Researcher: How does a binder grip a site where nonpolar side chains are interspersed with charges and exposed backbone, much of it in loops? That is the problem posed by primosomal replication protein N from Pseudomonadota.

The target sequence is: MNRLVLAAALVERAATRFTPAGLPALDLGLKHESEVSEDGQPRKVSMEMRAVAIGAVTQGLLPLALGSACIFAGFITSTRNGRGLLFHITSVEPDARTEPIRIDSFQ

The starting nanobody is: EVQLVESGGGLVQPGGSLTLSCAASGFTFSDNYMAWYRQAPGKKRELVAGISIDGKTKYMDSVKGRFTISRDNAKNSVYLQMNSLRAEDTAVYYCATLAPLLYNGILYATPALWGQGTLVTVSS

Structure prediction before any mutation:
Amino acid sequence: MNRLVLAAALVERAATRFTPAGLPALDLGLKHESEVSEDGQPRKVSMEMRAVAIGAVTQGLLPLALGSACIFAGFITSTRNGRGLLFHITSVEPDARTEPIRIDSFQ
Amino acid sequence: EVQLVESGGGLVQPGGSLTLSCAASGFTFSDNYMAWYRQAPGKKRELVAGISIDGKTKYMDSVKGRFTISRDNAKNSVYLQMNSLRAEDTAVYYCATLAPLLYNGILYATPALWGQGTLVTVSS
């Protein structure tokens, strides 16, 4: 199993590029901040994560404003040079903890 | 530089009123849904009210009838009029932009850009 689910803000998005197979691709930067419990102790976490989205998932990411808080899900690979991690995003959803509003609920 | 700056917070007695303002710069304000959130000590940040680009609104149940969100696109500003204030309204209030996110065929407005916050204290 290789699956990552990360609550993060979208902080960088490069211009659309295309894979050799012709699929749209977006290179992304994510910022994660949280407080978690580790062995009963609170820990603050702050990190940036490099990510990529390829294919149909790019459609929801293109209109997304920088700073938007979302839940990103996908899998992890090594970077090309083998010295880091790359998060391949396969789905994006609202982060319920930010209480997103259904647009059709505005009156 | 993209910026949201809140103002108007302060100390007020229960039953009193306060108007919060949020001045926006560095982006096209009229194209953005806006919202007010608040965070009381030791609690999660929660939505208070939101306003669409054409002035439609959404309120949390506990503030309906007491709070009014409004916007002035000519001044790049969003406001929160708070009436009949209670001790439970004590919090840091944050202005935010809301960005669209499509999920399972439903379009959501989710926070994106945040201000630094303004403190409202309701106390005798």

Modeller: It has to cover the greasy surfaces without stranding polar groups. All structures and binding effects here are computed predictions, not experimental findings. Numbering runs sequentially along each chain, with no antibody scheme, and each candidate is compared with the parent sequence, the best design so far.

Researcher: What does L101N/Y103R do in CDR3?

Modeller: It is a predicted loss. Binder Leu101 and Tyr103 both lie against target Glu93 and Pro94, with the leucine also reaching Leu64. Neither polar replacement keeps a steady contact and the pose shifts, suggesting that this patch needs nonpolar cover.

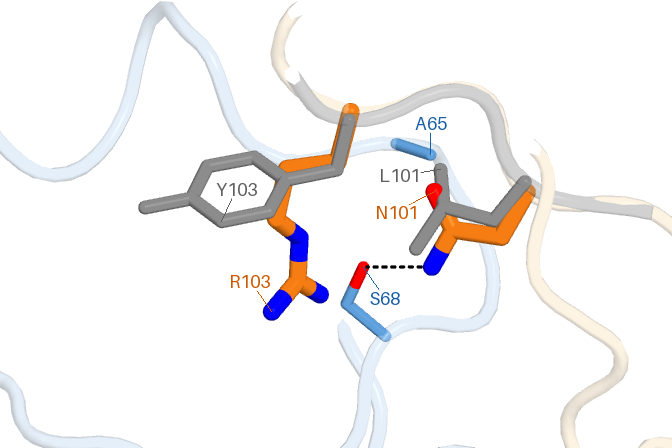
L101N/Y103R is shown near target Ala65 and Ser68, with the old binder overlaid on the new pose, old side chains gray, new ones orange and target residues blue. Dashes in these pictures mark polar contacts in a single prediction; some don't hold up in repeat predictions, and the text doesn't count them.

Researcher: And T110V, in the same loop?

Modeller: The modelled interaction gets much stronger, making this the parent sequence. Threonine's hydrogen bond to the target Ala69 backbone gives way to valine packing against target Pro94 and Pro100. A methyl probably suits those proline rings better than a hydroxyl. Binder framework Tyr37 also gains a hydrogen bond to the target Glu99 backbone.

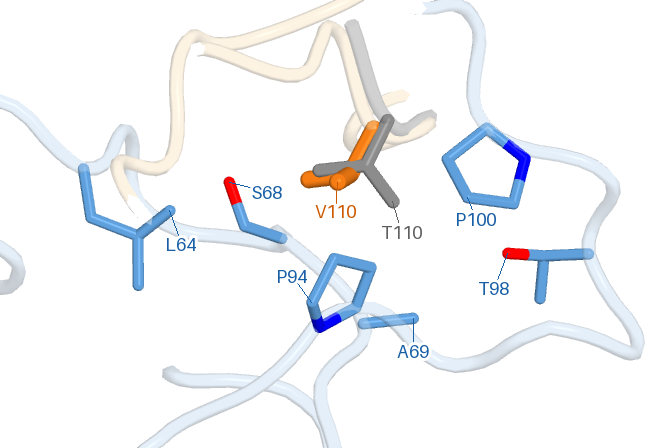
T110V is shown with target Leu64, Ala69, Pro94 and Pro100.

Researcher: What about I106V in CDR3?

Modeller: It is essentially level by the score and is not kept. Either side chain rests against target Arg102, so isoleucine's extra carbon seems dispensable.

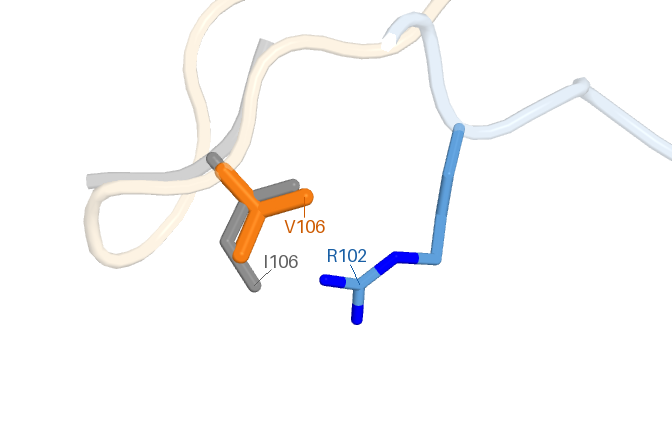
I106V appears beside target Arg102.

Researcher: How does K56H/Y108T fare, spanning CDR2 and CDR3?

Modeller: It is far inferior by the score. In the parent, Lys56 meets target Phe106 and Gln107, while binder Tyr108 spans target Pro94, Pro100 and Arg102. The candidate cannot be placed reliably, so its contacts are unknown, and neither mutation can be singled out.

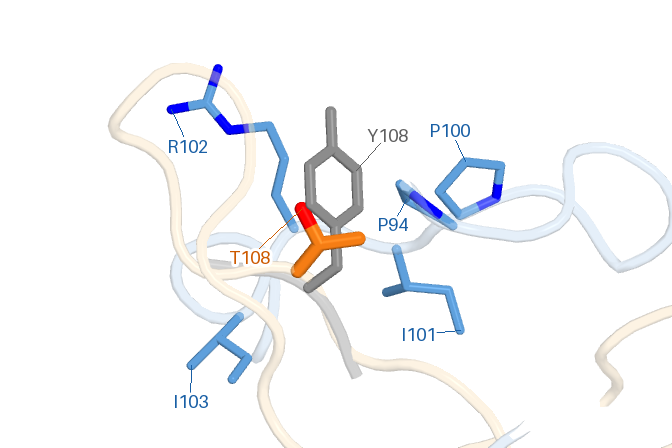
Y108T is shown with target Pro94, Pro100 and Arg102.

Researcher: And N32Y in CDR1?

Modeller: That is computed to be unfavorable. Asparagine has no stable target contact, and tyrosine only grazes target Ala65, while binder Ser52 loses target Phe106. The added ring apparently finds little to cover.

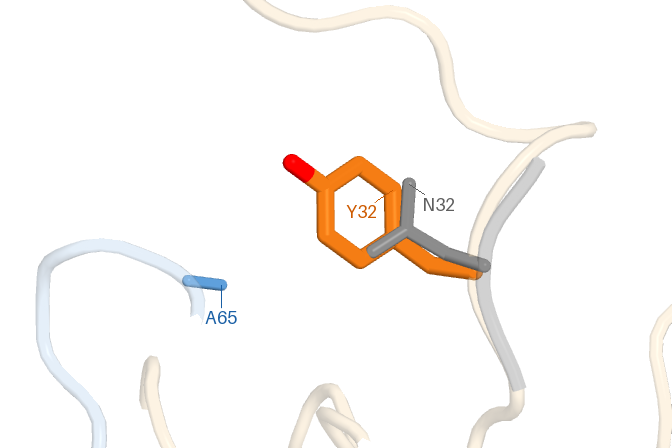
N32Y appears near target Ala65.

Researcher: Next door, what does Y33W do?

Modeller: It brings a large predicted loss. Both rings contact target Ile103 and Phe106, but the bulkier indole may disturb the surrounding fit: binder Tyr37 and Leu47 lose contacts with target Glu99, and binder Ser52 leaves target Phe106.

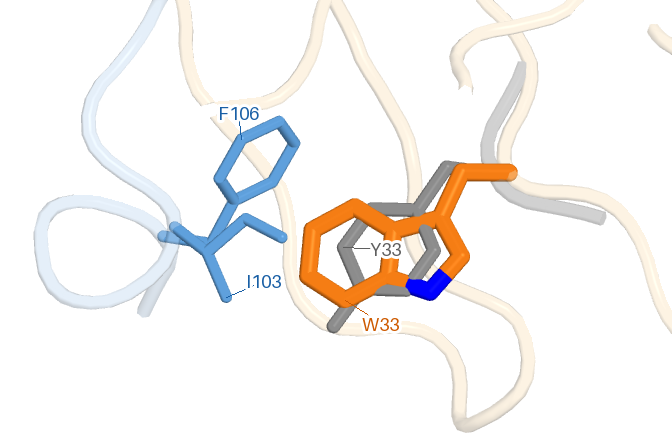
Y33W is drawn with target Ile103 and Phe106.

Researcher: What of I51P/A109R, in CDR2 and CDR3?

Modeller: The modelled interaction weakens. Binder position 51 stays peripheral, and arginine preserves alanine's backbone bond to target Ile101 and contact with Ile103. However, binder Tyr33 loses target Ile103 and Phe106, a change either mutation could cause.

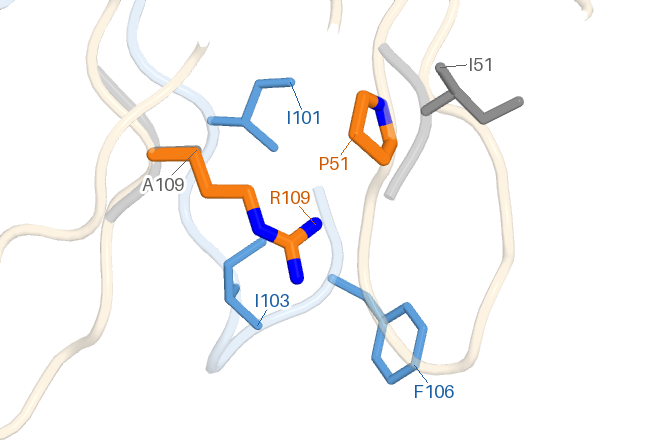
I51P/A109R is shown with target Ile101, Ile103 and Phe106.

Researcher: And S52I/A112Q, in those same loops?

Modeller: It is computed to be strongly unfavorable. Isoleucine still meets target Phe106, whereas glutamine keeps target Ser68 but loses Gly67. Binder Tyr37 forfeits its hydrogen bonds to the target backbone at Thr98 and Glu99, perhaps because the added bulk unseats it.

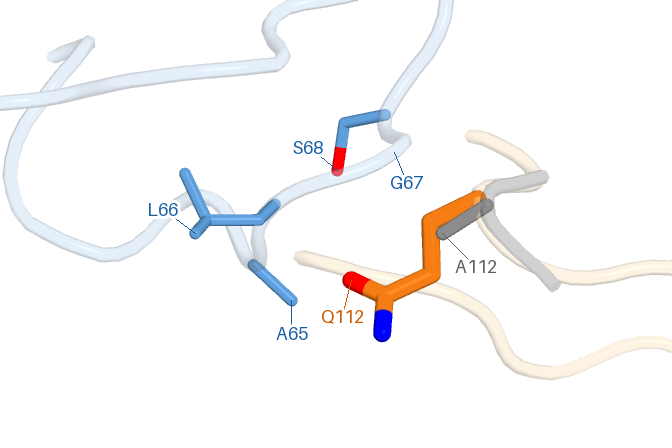
A112Q appears beside target Ala65 through Ser68.

Researcher: What does A112F do alone?

Modeller: It is inferior by the score. The ring trades target Gly67 for Ala65, and neighboring binder Pro111 loses its backbone bond to target Ala69. This position seems too tight for a large residue.

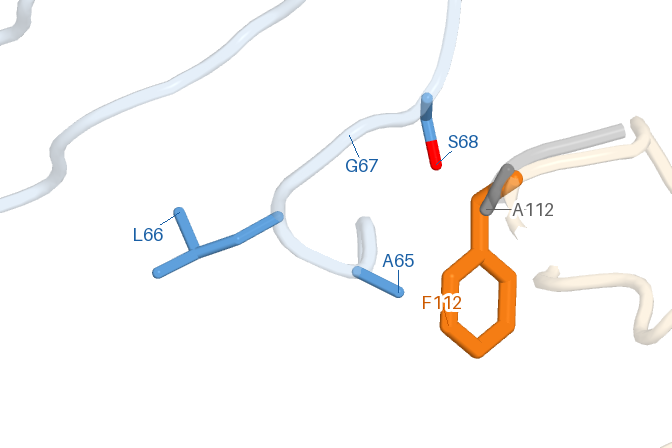
A112F is drawn with target Ala65 through Ser68.

Researcher: How about S52T/Y103W?

Modeller: A predicted loss follows. Threonine retains target Phe106, and tryptophan retains target Glu93 and Pro94. The larger side chains find no new partners, while binder Tyr37 loses its bond to target Glu99.

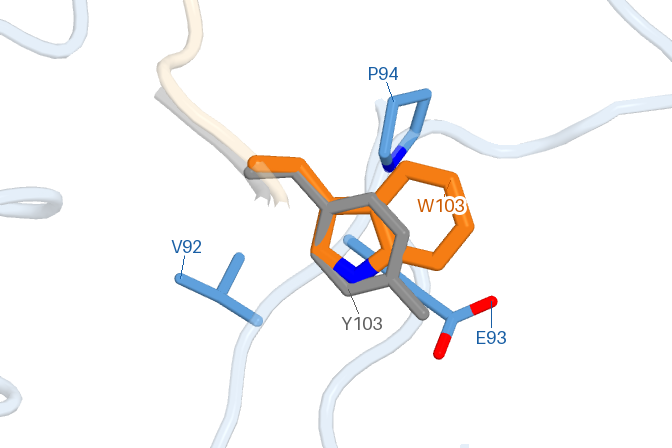
Y103W is shown with target Val92, Glu93 and Pro94.

Researcher: And Y108L/P111H, both in CDR3?

Modeller: The modelled interaction gets weaker. Leucine keeps tyrosine's partners, but histidine lacks proline's backbone bond to target Ala69. The framework's hydrogen bonds to target Thr98 and Glu99 also disappear, so preserved packing may not be enough.

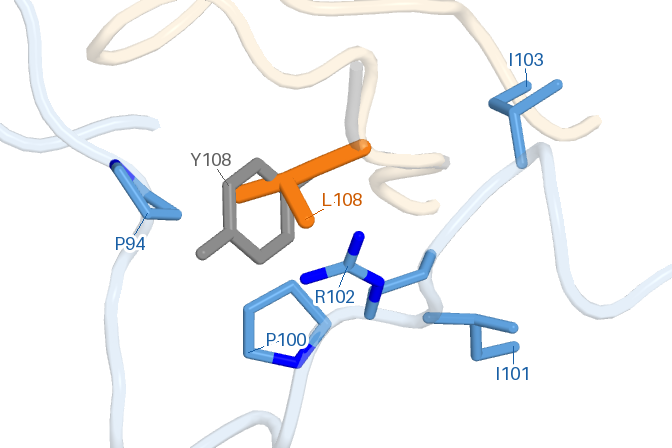
Y108L appears with target Pro94, Pro100 and Arg102.

Researcher: What happens with V110T/A112S?

Modeller: It is computed to be unfavorable. Serine keeps alanine's contacts with target Gly67 and Ser68, while threonine exchanges the target prolines for its former Ala69 hydrogen bond. Given T110V's result alone, the reversion is the likely cause.

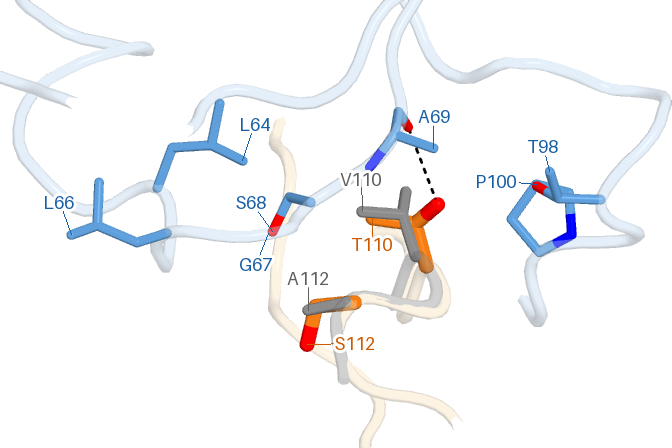
V110T/A112S is shown with target Gly67, Ser68, Ala69 and Pro100.

Researcher: And A109L/A112G?

Modeller: That candidate is inferior by the score. Leucine adds contact with target Phe106, but glycine scarcely reaches target Gly67 and Ser68. Framework contacts with target Glu99 thin out too, possibly outweighing the new packing.

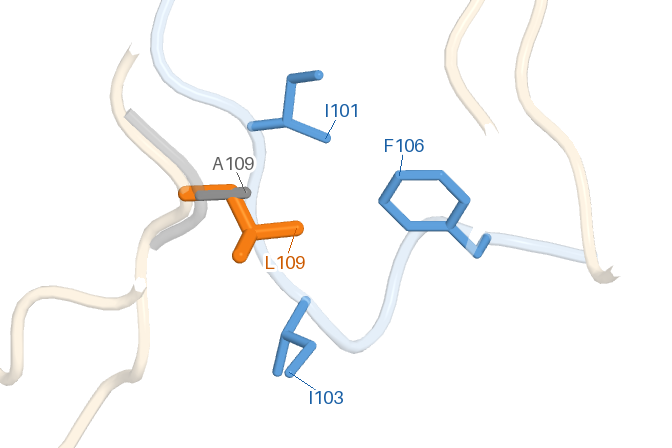
A109L is drawn with target Ile101, Ile103 and Phe106.

Researcher: What about D31T/A112S, in CDR1 and CDR3?

Modeller: This is a predicted gain, and both mutations join the parent sequence. Binder position 31 has no lasting contact before or after. Serine keeps target Ser68 but not Gly67, and binder Leu98 now meets target Ile101. These small changes do not clearly explain the result.

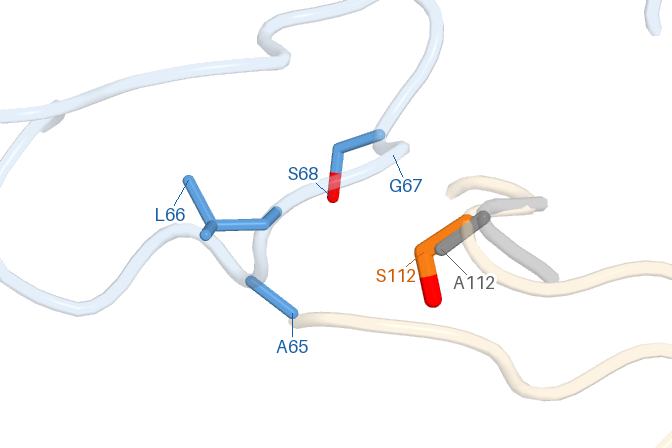
A112S appears beside target Ala65 through Ser68.

Researcher: How does T57Y/P111H compare, in CDR2 and CDR3?

Modeller: The modelled interaction is weaker. The two positions keep their backbone bonds, to target Gln107 and Ala69 respectively, but binder Tyr37 loses target Thr98 and Glu99. That happens in both histidine candidates, hinting that rigid Pro111 helps position the binder.

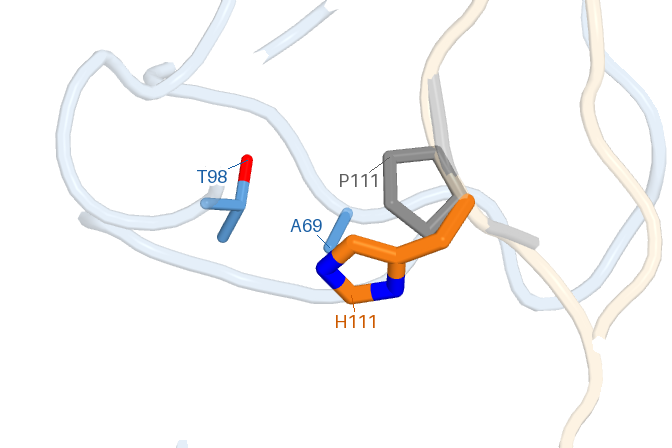
P111H is shown with target Ala69 and Thr98.

Researcher: And V110T/S112G?

Modeller: The predicted loss is large. Threonine gives up valine's packing against the target prolines, this time without a compensating hydrogen bond, and glycine only brushes target Ser68 and its neighbors. This end of CDR3 appears to loosen.

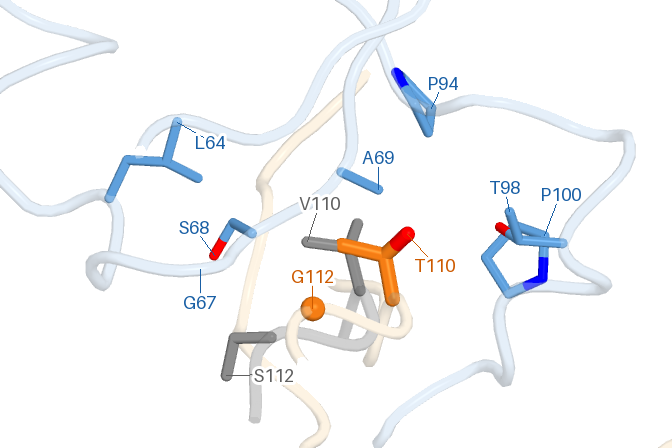
V110T/S112G is drawn with target Ser68, Ala69, Pro94 and Pro100.

Researcher: What does Y103K/V110M give?

Modeller: It is far inferior by the score. Lysine loses target Glu93 and Pro94 despite a charge complementary to the glutamate, echoing the earlier arginine. Methionine keeps target Pro94 but not Pro100. Either mutation could contribute.

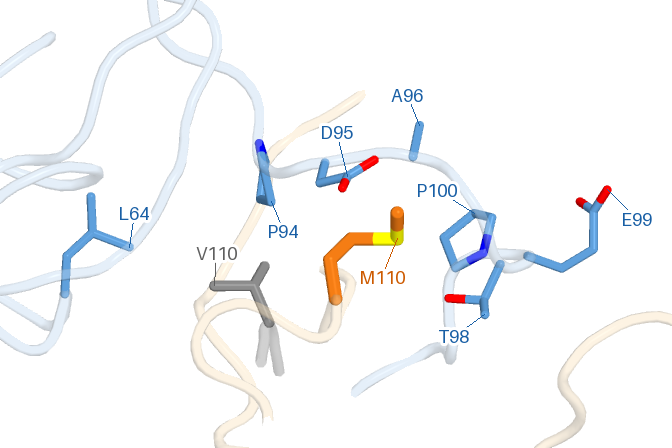
V110M appears with target Leu64, Pro94 and Pro100.

Researcher: And K58M/S112L, in CDR2 and CDR3?

Modeller: It is computed to be highly unfavorable. Methionine retains lysine's contacts with target Ile101 and Phe106, while leucine loses target Ser68. That fits the trouble with bulk at binder position 112, though removing lysine's charge may also matter.

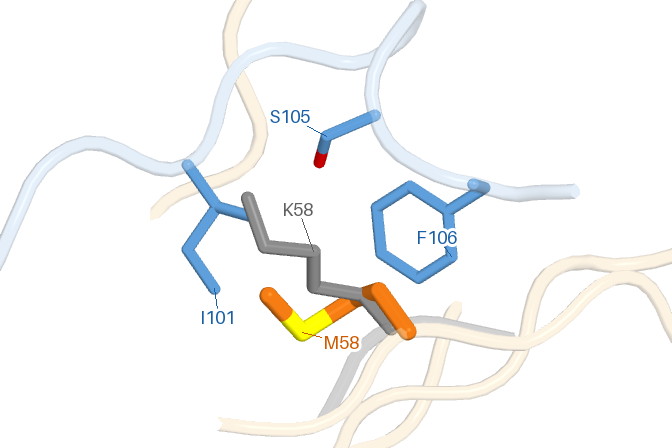
K58M is shown with target Ile101, Ser105 and Phe106, the old binder overlaid on the new pose.

Researcher: What about L98F/A109L in CDR3?

Modeller: It is superior by the score and is kept. Phenylalanine maintains contact with target Ile101. Binder Leu109 preserves the backbone bond to that residue while its packing moves from target Ile103 to Ile101 and Phe106. Together they probably fill this hydrophobic patch better, although binder Tyr37 loses target Thr98 and binder Val110 loses target Pro100.

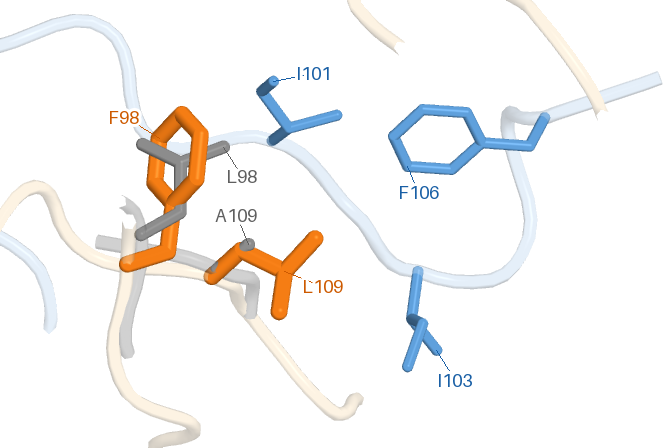
L98F/A109L is drawn with target Ile101, Ile103 and Phe106.

Researcher: Which design is best overall?

Modeller: That one, carrying D31T/L98F/A109L/T110V/A112S. It is far superior to the start by the score, with a confidently predicted interface.

Its sequence is: EVQLVESGGGLVQPGGSLTLSCAASGFTFSTNYMAWYRQAPGKKRELVAGISIDGKTKYMDSVKGRFTISRDNAKNSVYLQMNSLRAEDTAVYYCATFAPLLYNGILYLVPSLWGQGTLVTVSS

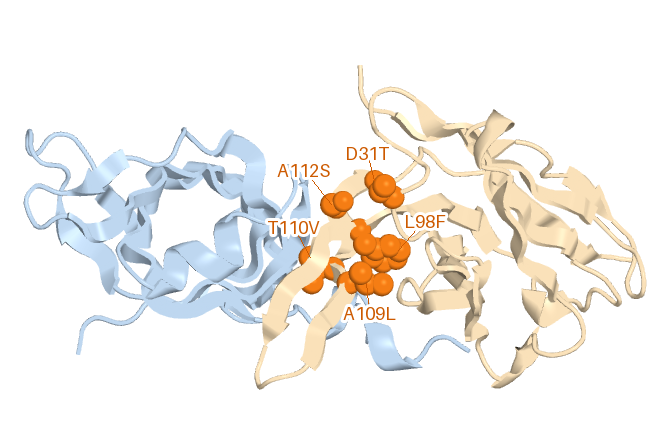
The final complex shows the target pale blue, the binder pale orange and side chains that differ from the start as orange spheres.

Researcher: So what does this target want from a binder?

Modeller: The predictions favor backbone pairing surrounded by nonpolar packing. Binder Thr57, Leu107, Leu109 and Pro111 pair with the target backbone at Gln107, Ile103, Ile101 and Ala69 respectively, while framework Tyr37 and Leu47 hold target Glu99.

Around target Pro94, they favor hydrophobic or aromatic side chains: binder Leu101, Tyr103, Tyr108 and especially Val110, the only predicted gain traced to a single mutation. Binder Tyr33, Phe98 and Leu109 cover the patch formed by target Ile101, Ile103 and Phe106, with L98F/A109L supported only as a pair. Binder position 112 does best with alanine or serine.

The predictions argue against threonine at binder position 110, tryptophan at 33, tyrosine at 32 and bulk at 112. Glycine at 112, positive charge at 103 and histidine at 111 also look worth avoiding, though each appears only alongside another mutation.